# Minibinder substitutions against a Cocleimonas substrate-binding protein

The target is the polar amino acid transport system substrate-binding protein from Cocleimonas.

Target sequence: MKLLLLSFLVIFAMTDAYAKERQLTIVGNFYPPHSYIENDEFKGIDVDTIRTVFKKLGIKPLFKLRPWARALAEVKSGESDAIFPLFKTKERNVFLEYPTEPLSYEKNILVVSGDSKRTAKTIEDIKGWGIGVAAENSYGETFDEYQDIERLEATNNERLVLQLNAKNRIDAIIINELVFDTIVSNYIKTGKIKRANFRKLEYVPNNAPLFIGFSKTSGINHELLAKKFSDAMKQLKEEGVLKNIIVH

Starting binder sequence: NAEYKRRDDALQAEFLVEFQQVLDAGKARKAAGVGDWGFQYYDDMMALYERYNRKLEALLEEFKRQ

The predicted pose of the binder on its target:
């Protein structure tokens, strides 16, 4: 009876430890279609990918979306266990452990009016253009550092699409491809624009990998989690599962 | 720094109040059948997150100079 009771106590203690370690707080930004809240549910291609991977790992993700500066502070302090999506930087490597596999890609494209004759194959082909940009956005070092264009700021990506549709003083916009497709689809559905009259240019200013980062300070086994996340991502890609987690 | 933390927490509390307001307004517009509810909701949320991100970055910059 003593040995059976001790055996049950060890099993319960191990189960409690696994239950606590099987839940992670995951902080992100509000960035549809990558991550957003709709009908009190967390949605988006990055949210769905993380759920699929963590289900395979037996981990329950507890999502929250915060302004980016707050999200970064939470994983730096260990208040949150992981953050998504982000570029790797040397500064962030100090407090984040990254999987080897990207979560998604930031593909920034140039879009012109369907009536436009402009083309571009390199960044030099846009010299002298007026390019609509969203305030506070980064489009990768090549574009962000390129000086030979006029940057015409809009409040947000939704405004950029409206301004391009109206052909209002801009030659092109730079925008995440998935974000652009989502905005246009929604605007056609709601009657904000009548039809898509846009053309994506061949030149892609940025197609950079975005990662989930695991906090080095929250007390999780960040090295093991990053490895397991990488292995699960590779396996799910090989199985074709992740092809079905795209823009909704 | 205790003052930075206090002010950061205050901004987050303000954010969460406004976040709930945007969420509730979106639900009310959807329930009322306002045809543009989804566009307005996402635009308002993006603007809210961008505004508070600017405030938090400005706060961080203020304390880096001290």
């Amino acid at each position: 009876m003593k040995l059976l009771l001790l055996s049950f106590l060890v099993i319960f203690a191990m189960t409690d430890a696994y239950a606590k370690e099987r839940q992670l707080t995951i902080v992100g930004n509000f960035y549809p279609p990558h991550s957003y809240i709709e009908n009190d549910e967390f949605k988006g291609i990055d949210v769905d990918t993380i759920r699929t991977v963590f289900k395979k790992l037996g981990i329950k993700p507890l999502f929250k979306l915060r302004p980016w500066a707050r999200a970064l502070a939470e994983v730096k302090s260990g208040e949150s266990d992981a953050i998504f999506p982000l570029f790797k930087t040397k500064e962030r490597n100090v407090f984040l452990e990254y999987p080897t596999e990207p979560l998604s890609y930031e593909k920034n494209i140039l879009v012109v009016s369907g009536d436009s004759k402009r083309t571009a194959k390199t960044i030099e082909d846009i010299k002298g253009w007026g390019i609509g940009v969203a305030a506070e956005n980064s489009y990768g070092e090549t574009f962000d550092e390129y000086q030979d264009i006029e940057r015409l700021e809009a409040t947000n990506n939704e405004r950029l699409v409206l301004q391009l549709n109206a052909k209002n003083r801009i030659d092109a916009i730079i925008i995440n491809e998935l974000v652009f497709d989502t905005i246009v689809s929604n605007y056609i559905k709601t009657g904000k624009i009548k039809r898509a009259n846009f053309r994506k240019l061949e030149y892609v200013p940025n197609n950079a990998p975005l990662f989930i980062g695991f906090s080095k300070t929250s007390g999780i086994n960040h090295e093991l989690l990053a490895k397991k996340f990488s292995d699960a991502m590779k396996q799910l890609k090989e199985e074709g599962v992740l092809k079905n987690i795209i823009v909704h | 720094n205790a003052e930075y933390k206090r002010r950061d927490d205050a901004l987050q509390a303000e954010f969460l109040v406004e976040f709930q307001q945007v969420l509730d307004a979106g639900k009310a517009r959807k329930a009322a059948g306002v045809g543009d509810w989804g566009f307005q909701y996402y635009d308002d949320m993006m603007a809210l997150y961008e505004r508070y991100n600017r405030k938090l970055e400005a706060l961080l910059e203020e304390f880096k100079r001290q």

All structures and effects here are computed rather than measured, by comparing how a structure prediction model rates each interface.

## Phe19Ala + Tyr49Met

Binder Phe19, in helix 1, rests against target Ile37. Binder Tyr49, in helix 2, covers target Phe30, Leu65, Arg66 and Pro67 and hydrogen-bonds to the Leu65 backbone. The pair of substitutions is predicted to be harmless, and the starting sequence remains the working design.

Ala19 makes no lasting contact, while Met49 keeps only target Phe30 and Leu65. Binder Phe15 now also reaches Leu65, which may offset the losses.

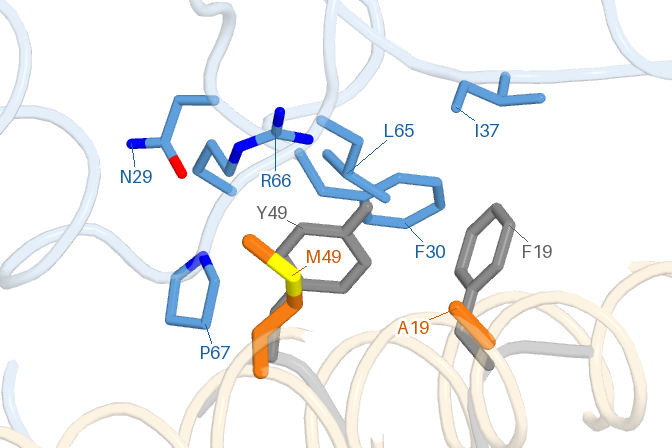
Tyr49Met and Phe19Ala (old side chains gray, new orange) near target Phe30, Ile37, Leu65 and Pro67 (blue). Each close-up shows one of several predicted models, with close polar atoms joined by dashes; a bond that most other predictions lack is treated as absent in the text.

## Phe39Leu + Met46Gln

In binder helix 2, Phe39 contacts target Tyr187 and Met46 contacts target Phe30. The mutant comes out far behind in the prediction. It cannot be placed reliably on the target, possibly because two hydrophobic contacts are eroded at once.

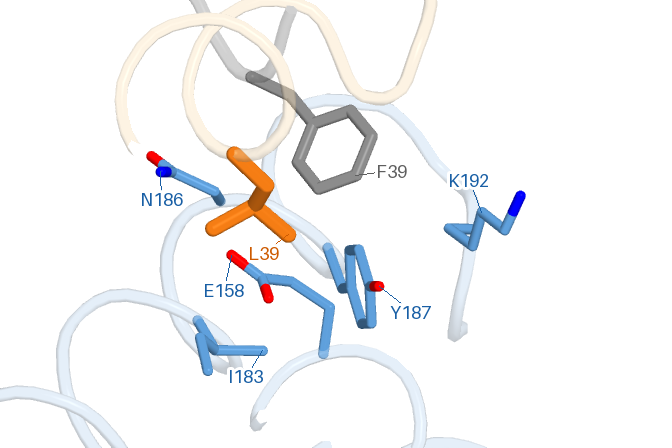
Phe39Leu near target Ile183, Asn186 and Tyr187.

## Met45Gly + Met46Trp

Both binder methionines lie against target Phe30. Predicted affinity is far lower, and no dependable binding mode emerges. Glycine may destabilize helix 2 and tryptophan may crowd the target ring, but their effects cannot be separated.

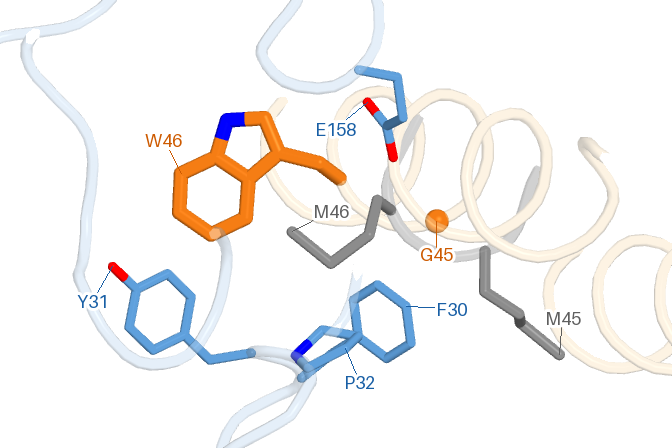
Met45Gly and Met46Trp near target Phe30, Tyr31 and Pro32.

## Asp43Arg + Leu56Phe

On binder helix 2, Asp43 sits close to another negative charge, target Glu158, while Leu56 touches target Pro67, Ala69 and Arg70. This mutant outperforms the working design in silico and replaces it.

Arg43 has no stable partner here, and Phe56 lies over target Pro67 and Arg70. Binder Asn53 gains a hydrogen bond to the target Trp68 backbone, and binder Glu57 and Leu60 reach target Ala69, although binder Asp9 and Arg54 lose their salt bridges. Relief of repulsion, the broader aromatic surface, or both could explain the gain.

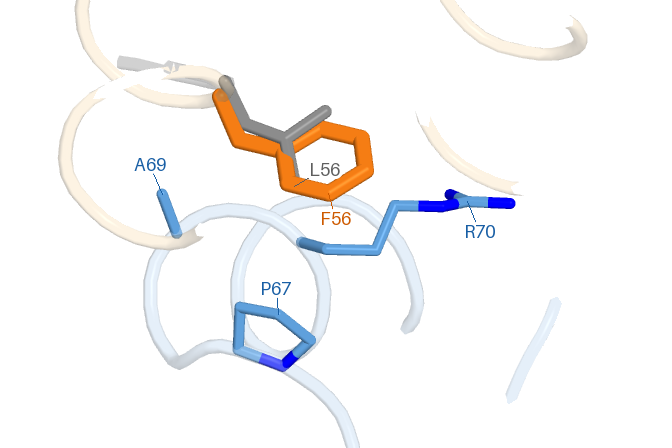
Leu56Phe near target Pro67, Ala69 and Arg70, with the old binder overlaid on the new pose.

## Tyr41Asp + Phe56Leu

Binder Tyr41 hydrogen-bonds to the backbone of target Ile37, on a strand, and binder Phe56 covers target Pro67 and Arg70. The substitutions are predicted to weaken binding greatly, leaving the binder's placement uncertain. The starting design docks with Leu56, so suspicion falls on the short, charged Asp41, though it is not tested alone.

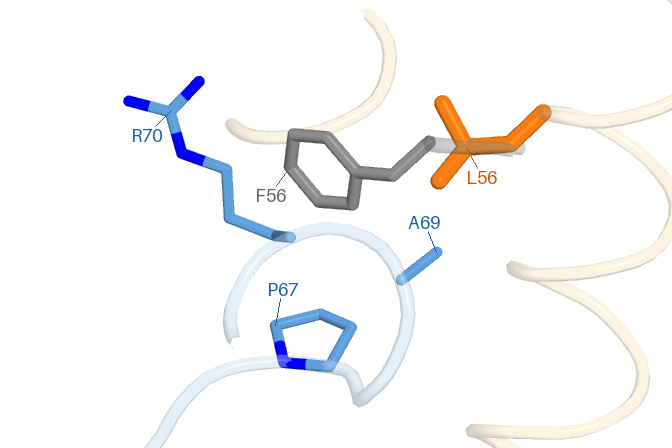
Phe56Leu near target Pro67, Ala69 and Arg70.

## Met45Trp

Binder Met45 presses against Phe30 in a target loop. This single substitution is predicted to be very harmful, and the model finds no convincing complex. A bulky, rigid indole probably cannot fit where flexible methionine does.

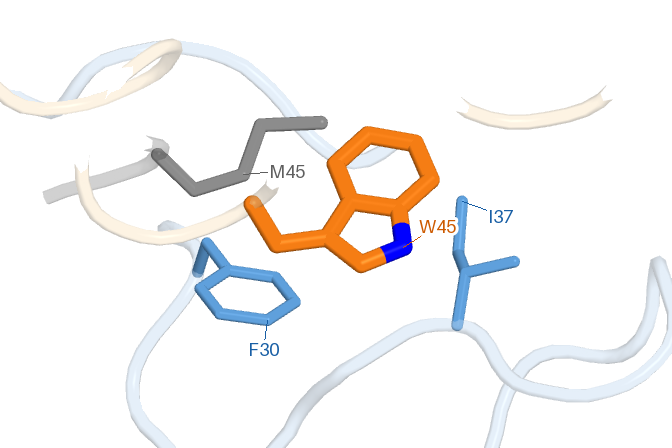
Met45Trp near target Phe30 and Ile37.

## Leu60Gln

Binder Leu60, late in helix 2, touches target Ala69. Predicted affinity is higher, and the mutant becomes the working design. Gln60 keeps that contact and adds a hydrogen bond to the Ala69 backbone, suggesting that an amide suits this spot better than a purely nonpolar side chain.

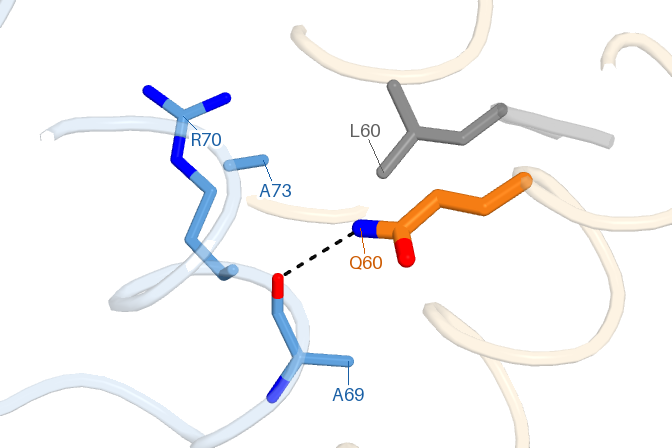
Leu60Gln near target Ala69, Arg70 and Ala73.

## Tyr49Asn + Asn53Ser

Binder Tyr49 spans target Phe30 and Leu65 through Pro67, while binder Asn53 hydrogen-bonds to the backbone of target Trp68 and Ala69. In silico, the mutant underperforms badly.

Ser53 preserves both backbone bonds. Asn49 touches target Phe30 and hydrogen-bonds to target Asn29 but gives up Leu65 through Pro67, which makes it the likelier cause.

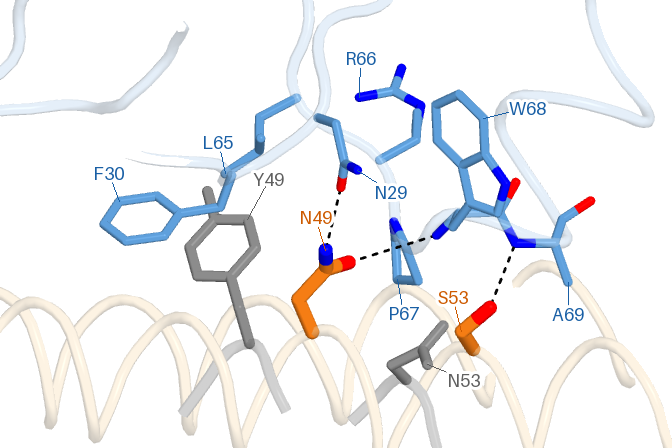
Tyr49Asn and Asn53Ser near target Asn29, Phe30 and Leu65 through Ala69.

## Phe39Arg + Glu57Phe

Binder Phe39 nestles among target Glu158, Asn186 and Tyr187, whereas binder Glu57 only grazes target Ala69. The prediction puts this mutant behind. Arg39 holds no consistent contact and Phe57 stays peripheral, so lost aromatic packing at position 39 is a plausible reason.

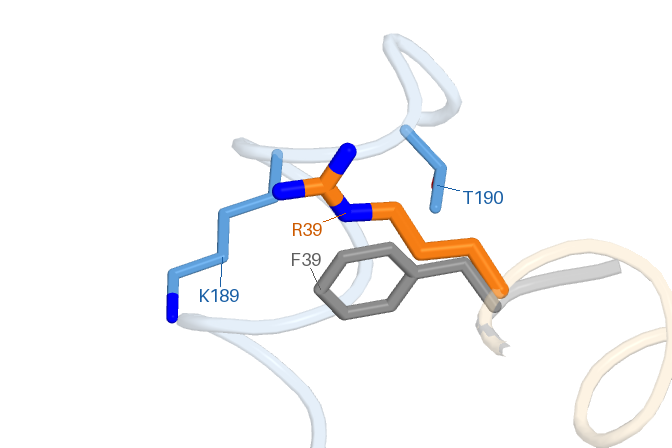
Phe39Arg near target Lys189 and Thr190, with the old binder overlaid on the new pose.

## Asp8Asn + Glu57Gln

Binder Asp8, in helix 1, forms a salt bridge with target Arg70, and binder Glu57 skims target Ala69. Predicted affinity is essentially unchanged, so the working design stays.

Asn8 hydrogen-bonds to target Arg70, and Gln57 remains marginal. Binder Asp9 takes over the salt bridge, which probably compensates for the lost charge.

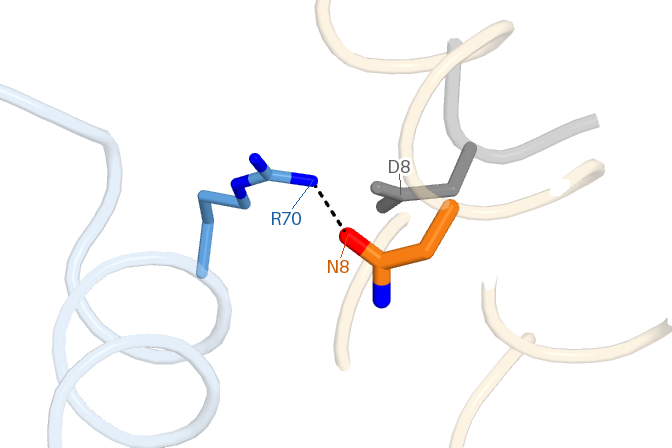
Asp8Asn beside target Arg70.

## Leu23Met + Gly38Leu

Binder Leu23, in helix 1, brushes target Ile37 and Asp40, while Gly38, in helix 2, has no regular target partner. Together the substitutions are predicted to strengthen binding, and both are carried forward.

Met23 makes the same light contacts, and Leu38 just reaches target Glu38 and Asn186. Binder Asp36 gains a hydrogen bond to target Tyr187 but also nears the like-charged target Glu158. These mixed changes do not clearly explain the result, though replacing glycine may steady the helix.

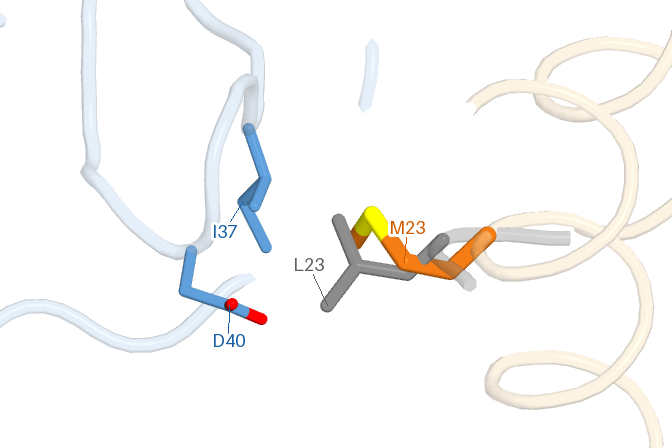
Leu23Met near target Ile37 and Asp40.

## Gln12Glu + Met45Phe

Binder Gln12 lightly touches target Arg66, Arg70 and Glu74, and binder Met45 leans on target Phe30. The combination is predicted to be harmful.

Glu12 forms salt bridges with both arginines and Phe45 still meets target Phe30, but binder Tyr41 loses its packing against that ring, as does binder Asp8 against target Arg70. As with tryptophan, an aromatic at position 45 may disturb its neighbors, although Glu12 could also contribute.

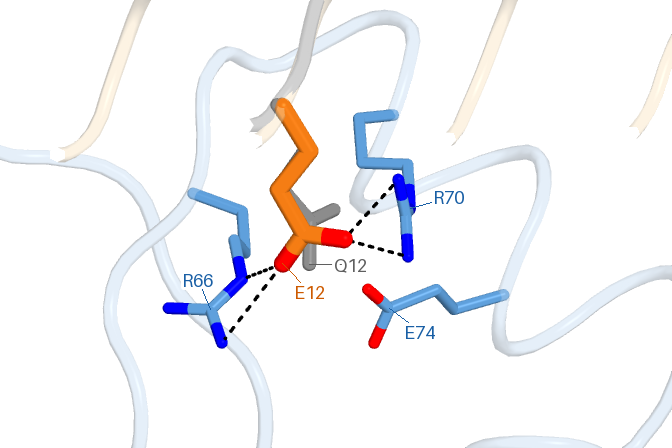
Gln12Glu near target Arg66, Arg70 and Glu74.

## Tyr42Phe

Binder Tyr42 fits against target Phe30, Pro32 and Tyr36. The mutant comes out level in the prediction and is not retained. Phe42 keeps these contacts, suggesting that the ring matters more than the hydroxyl.

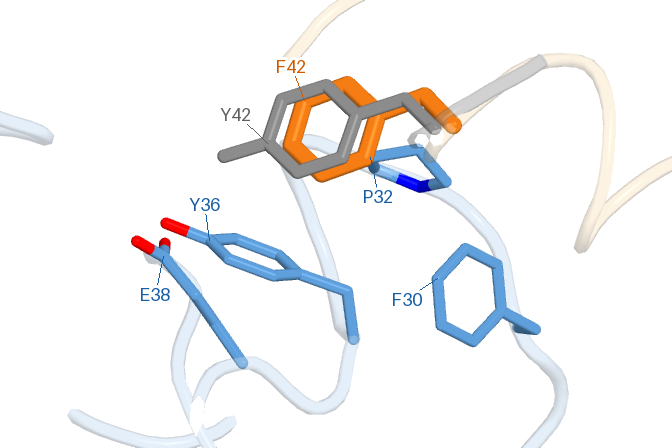
Tyr42Phe near target Phe30, Pro32, Tyr36 and Glu38.

## Phe19Gln + Asn53Ser

Binder Phe19 contacts target Ile37, while binder Asn53 touches target Trp68 and hydrogen-bonds to the target Ala69 backbone. This mutant comes out ahead in the prediction and becomes the working design.

Gln19 only grazes Ile37. Ser53 tucks against target Pro67 and bonds to the backbone of both Trp68 and Ala69, and binder Gln12 gains a hydrogen bond to target Arg66. Serine may fit this backbone more snugly, but neither substitution is isolated. The result also points further to Asn49 as the problem in Tyr49Asn + Asn53Ser.

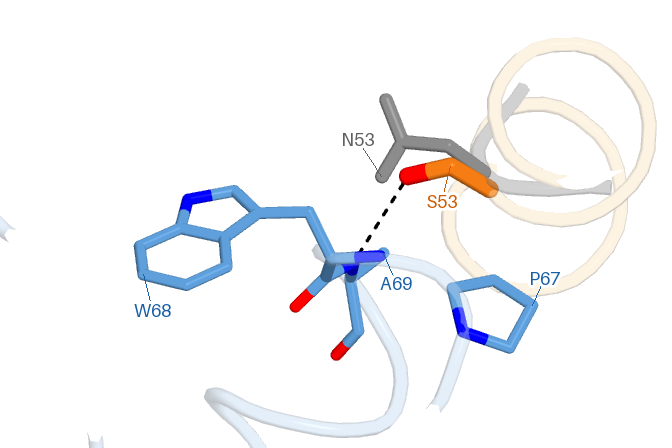
Asn53Ser near target Pro67, Trp68 and Ala69.

## Ser53Thr

Binder Ser53 touches target Pro67 and bonds to the backbone just beyond it. Threonine is predicted to be neutral, so serine stays. Thr53 keeps the bond to target Trp68 and trades the one to target Ala69 for packing, apparently an even exchange.

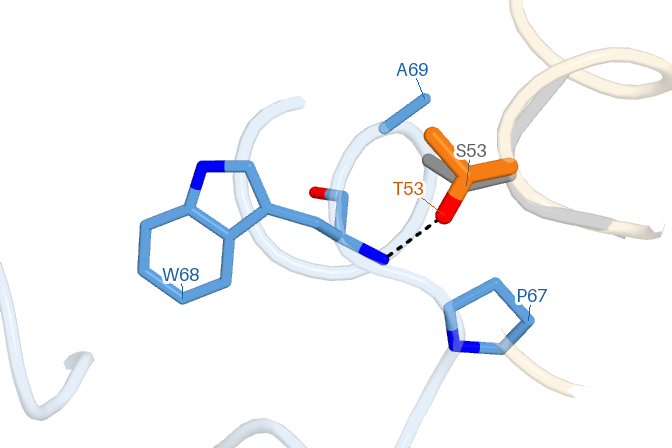
Ser53Thr near target Pro67, Trp68 and Ala69.

## The combined substitutions

The best design overall carries Phe19Gln + Leu23Met + Gly38Leu + Asp43Arg + Asn53Ser + Leu56Phe + Leu60Gln. It far outperforms the starting design in silico, with a confidently modelled interface.

Final binder sequence: NAEYKRRDDALQAEFLVEQQQVMDAGKARKAAGVGDWLFQYYRDMMALYERYSRKFEALQEEFKRQ

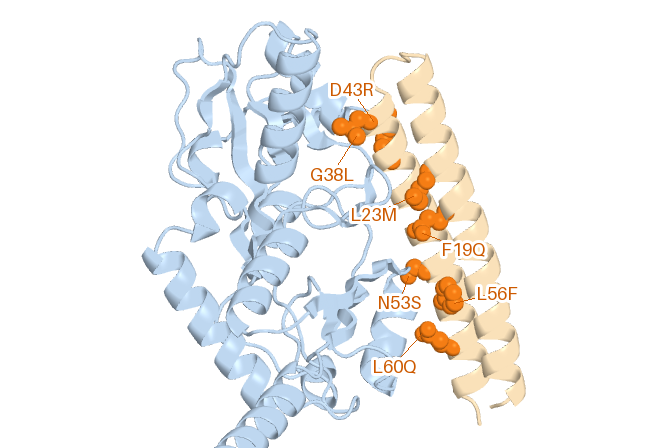
The final complex, with the target pale blue, the binder pale orange and the substituted side chains as orange spheres.

## What the target wants from a binder

The predictions favor a hydrophobic face on binder helix 2. Tyr41, Tyr42, Met45, Met46 and Tyr49 surround target Phe30, Phe39 meets the target helix bearing Tyr187, and Tyr52 and Phe56 join binder Phe15 around target Pro67. Position 42 accepts phenylalanine, and position 49 tolerates methionine, at least alongside Phe19Ala.

Around this core, the predictions favor polar partners: a small hydroxyl side chain at binder position 53 and glutamine at 60 for the target backbone at Trp68 and Ala69. In the final model, binder Asp8, Lys27 and Arg43 pair with target Arg70, Asp40 and Glu158, respectively.

Judging mostly from paired substitutions, the predictions disfavor aromatics or glycine at binder position 45, short polar residues at 41 and 49, replacement of Phe39 or Met46, and an acid at 43. Added salt bridges do not guarantee higher predicted affinity when the packing around target Phe30 changes too.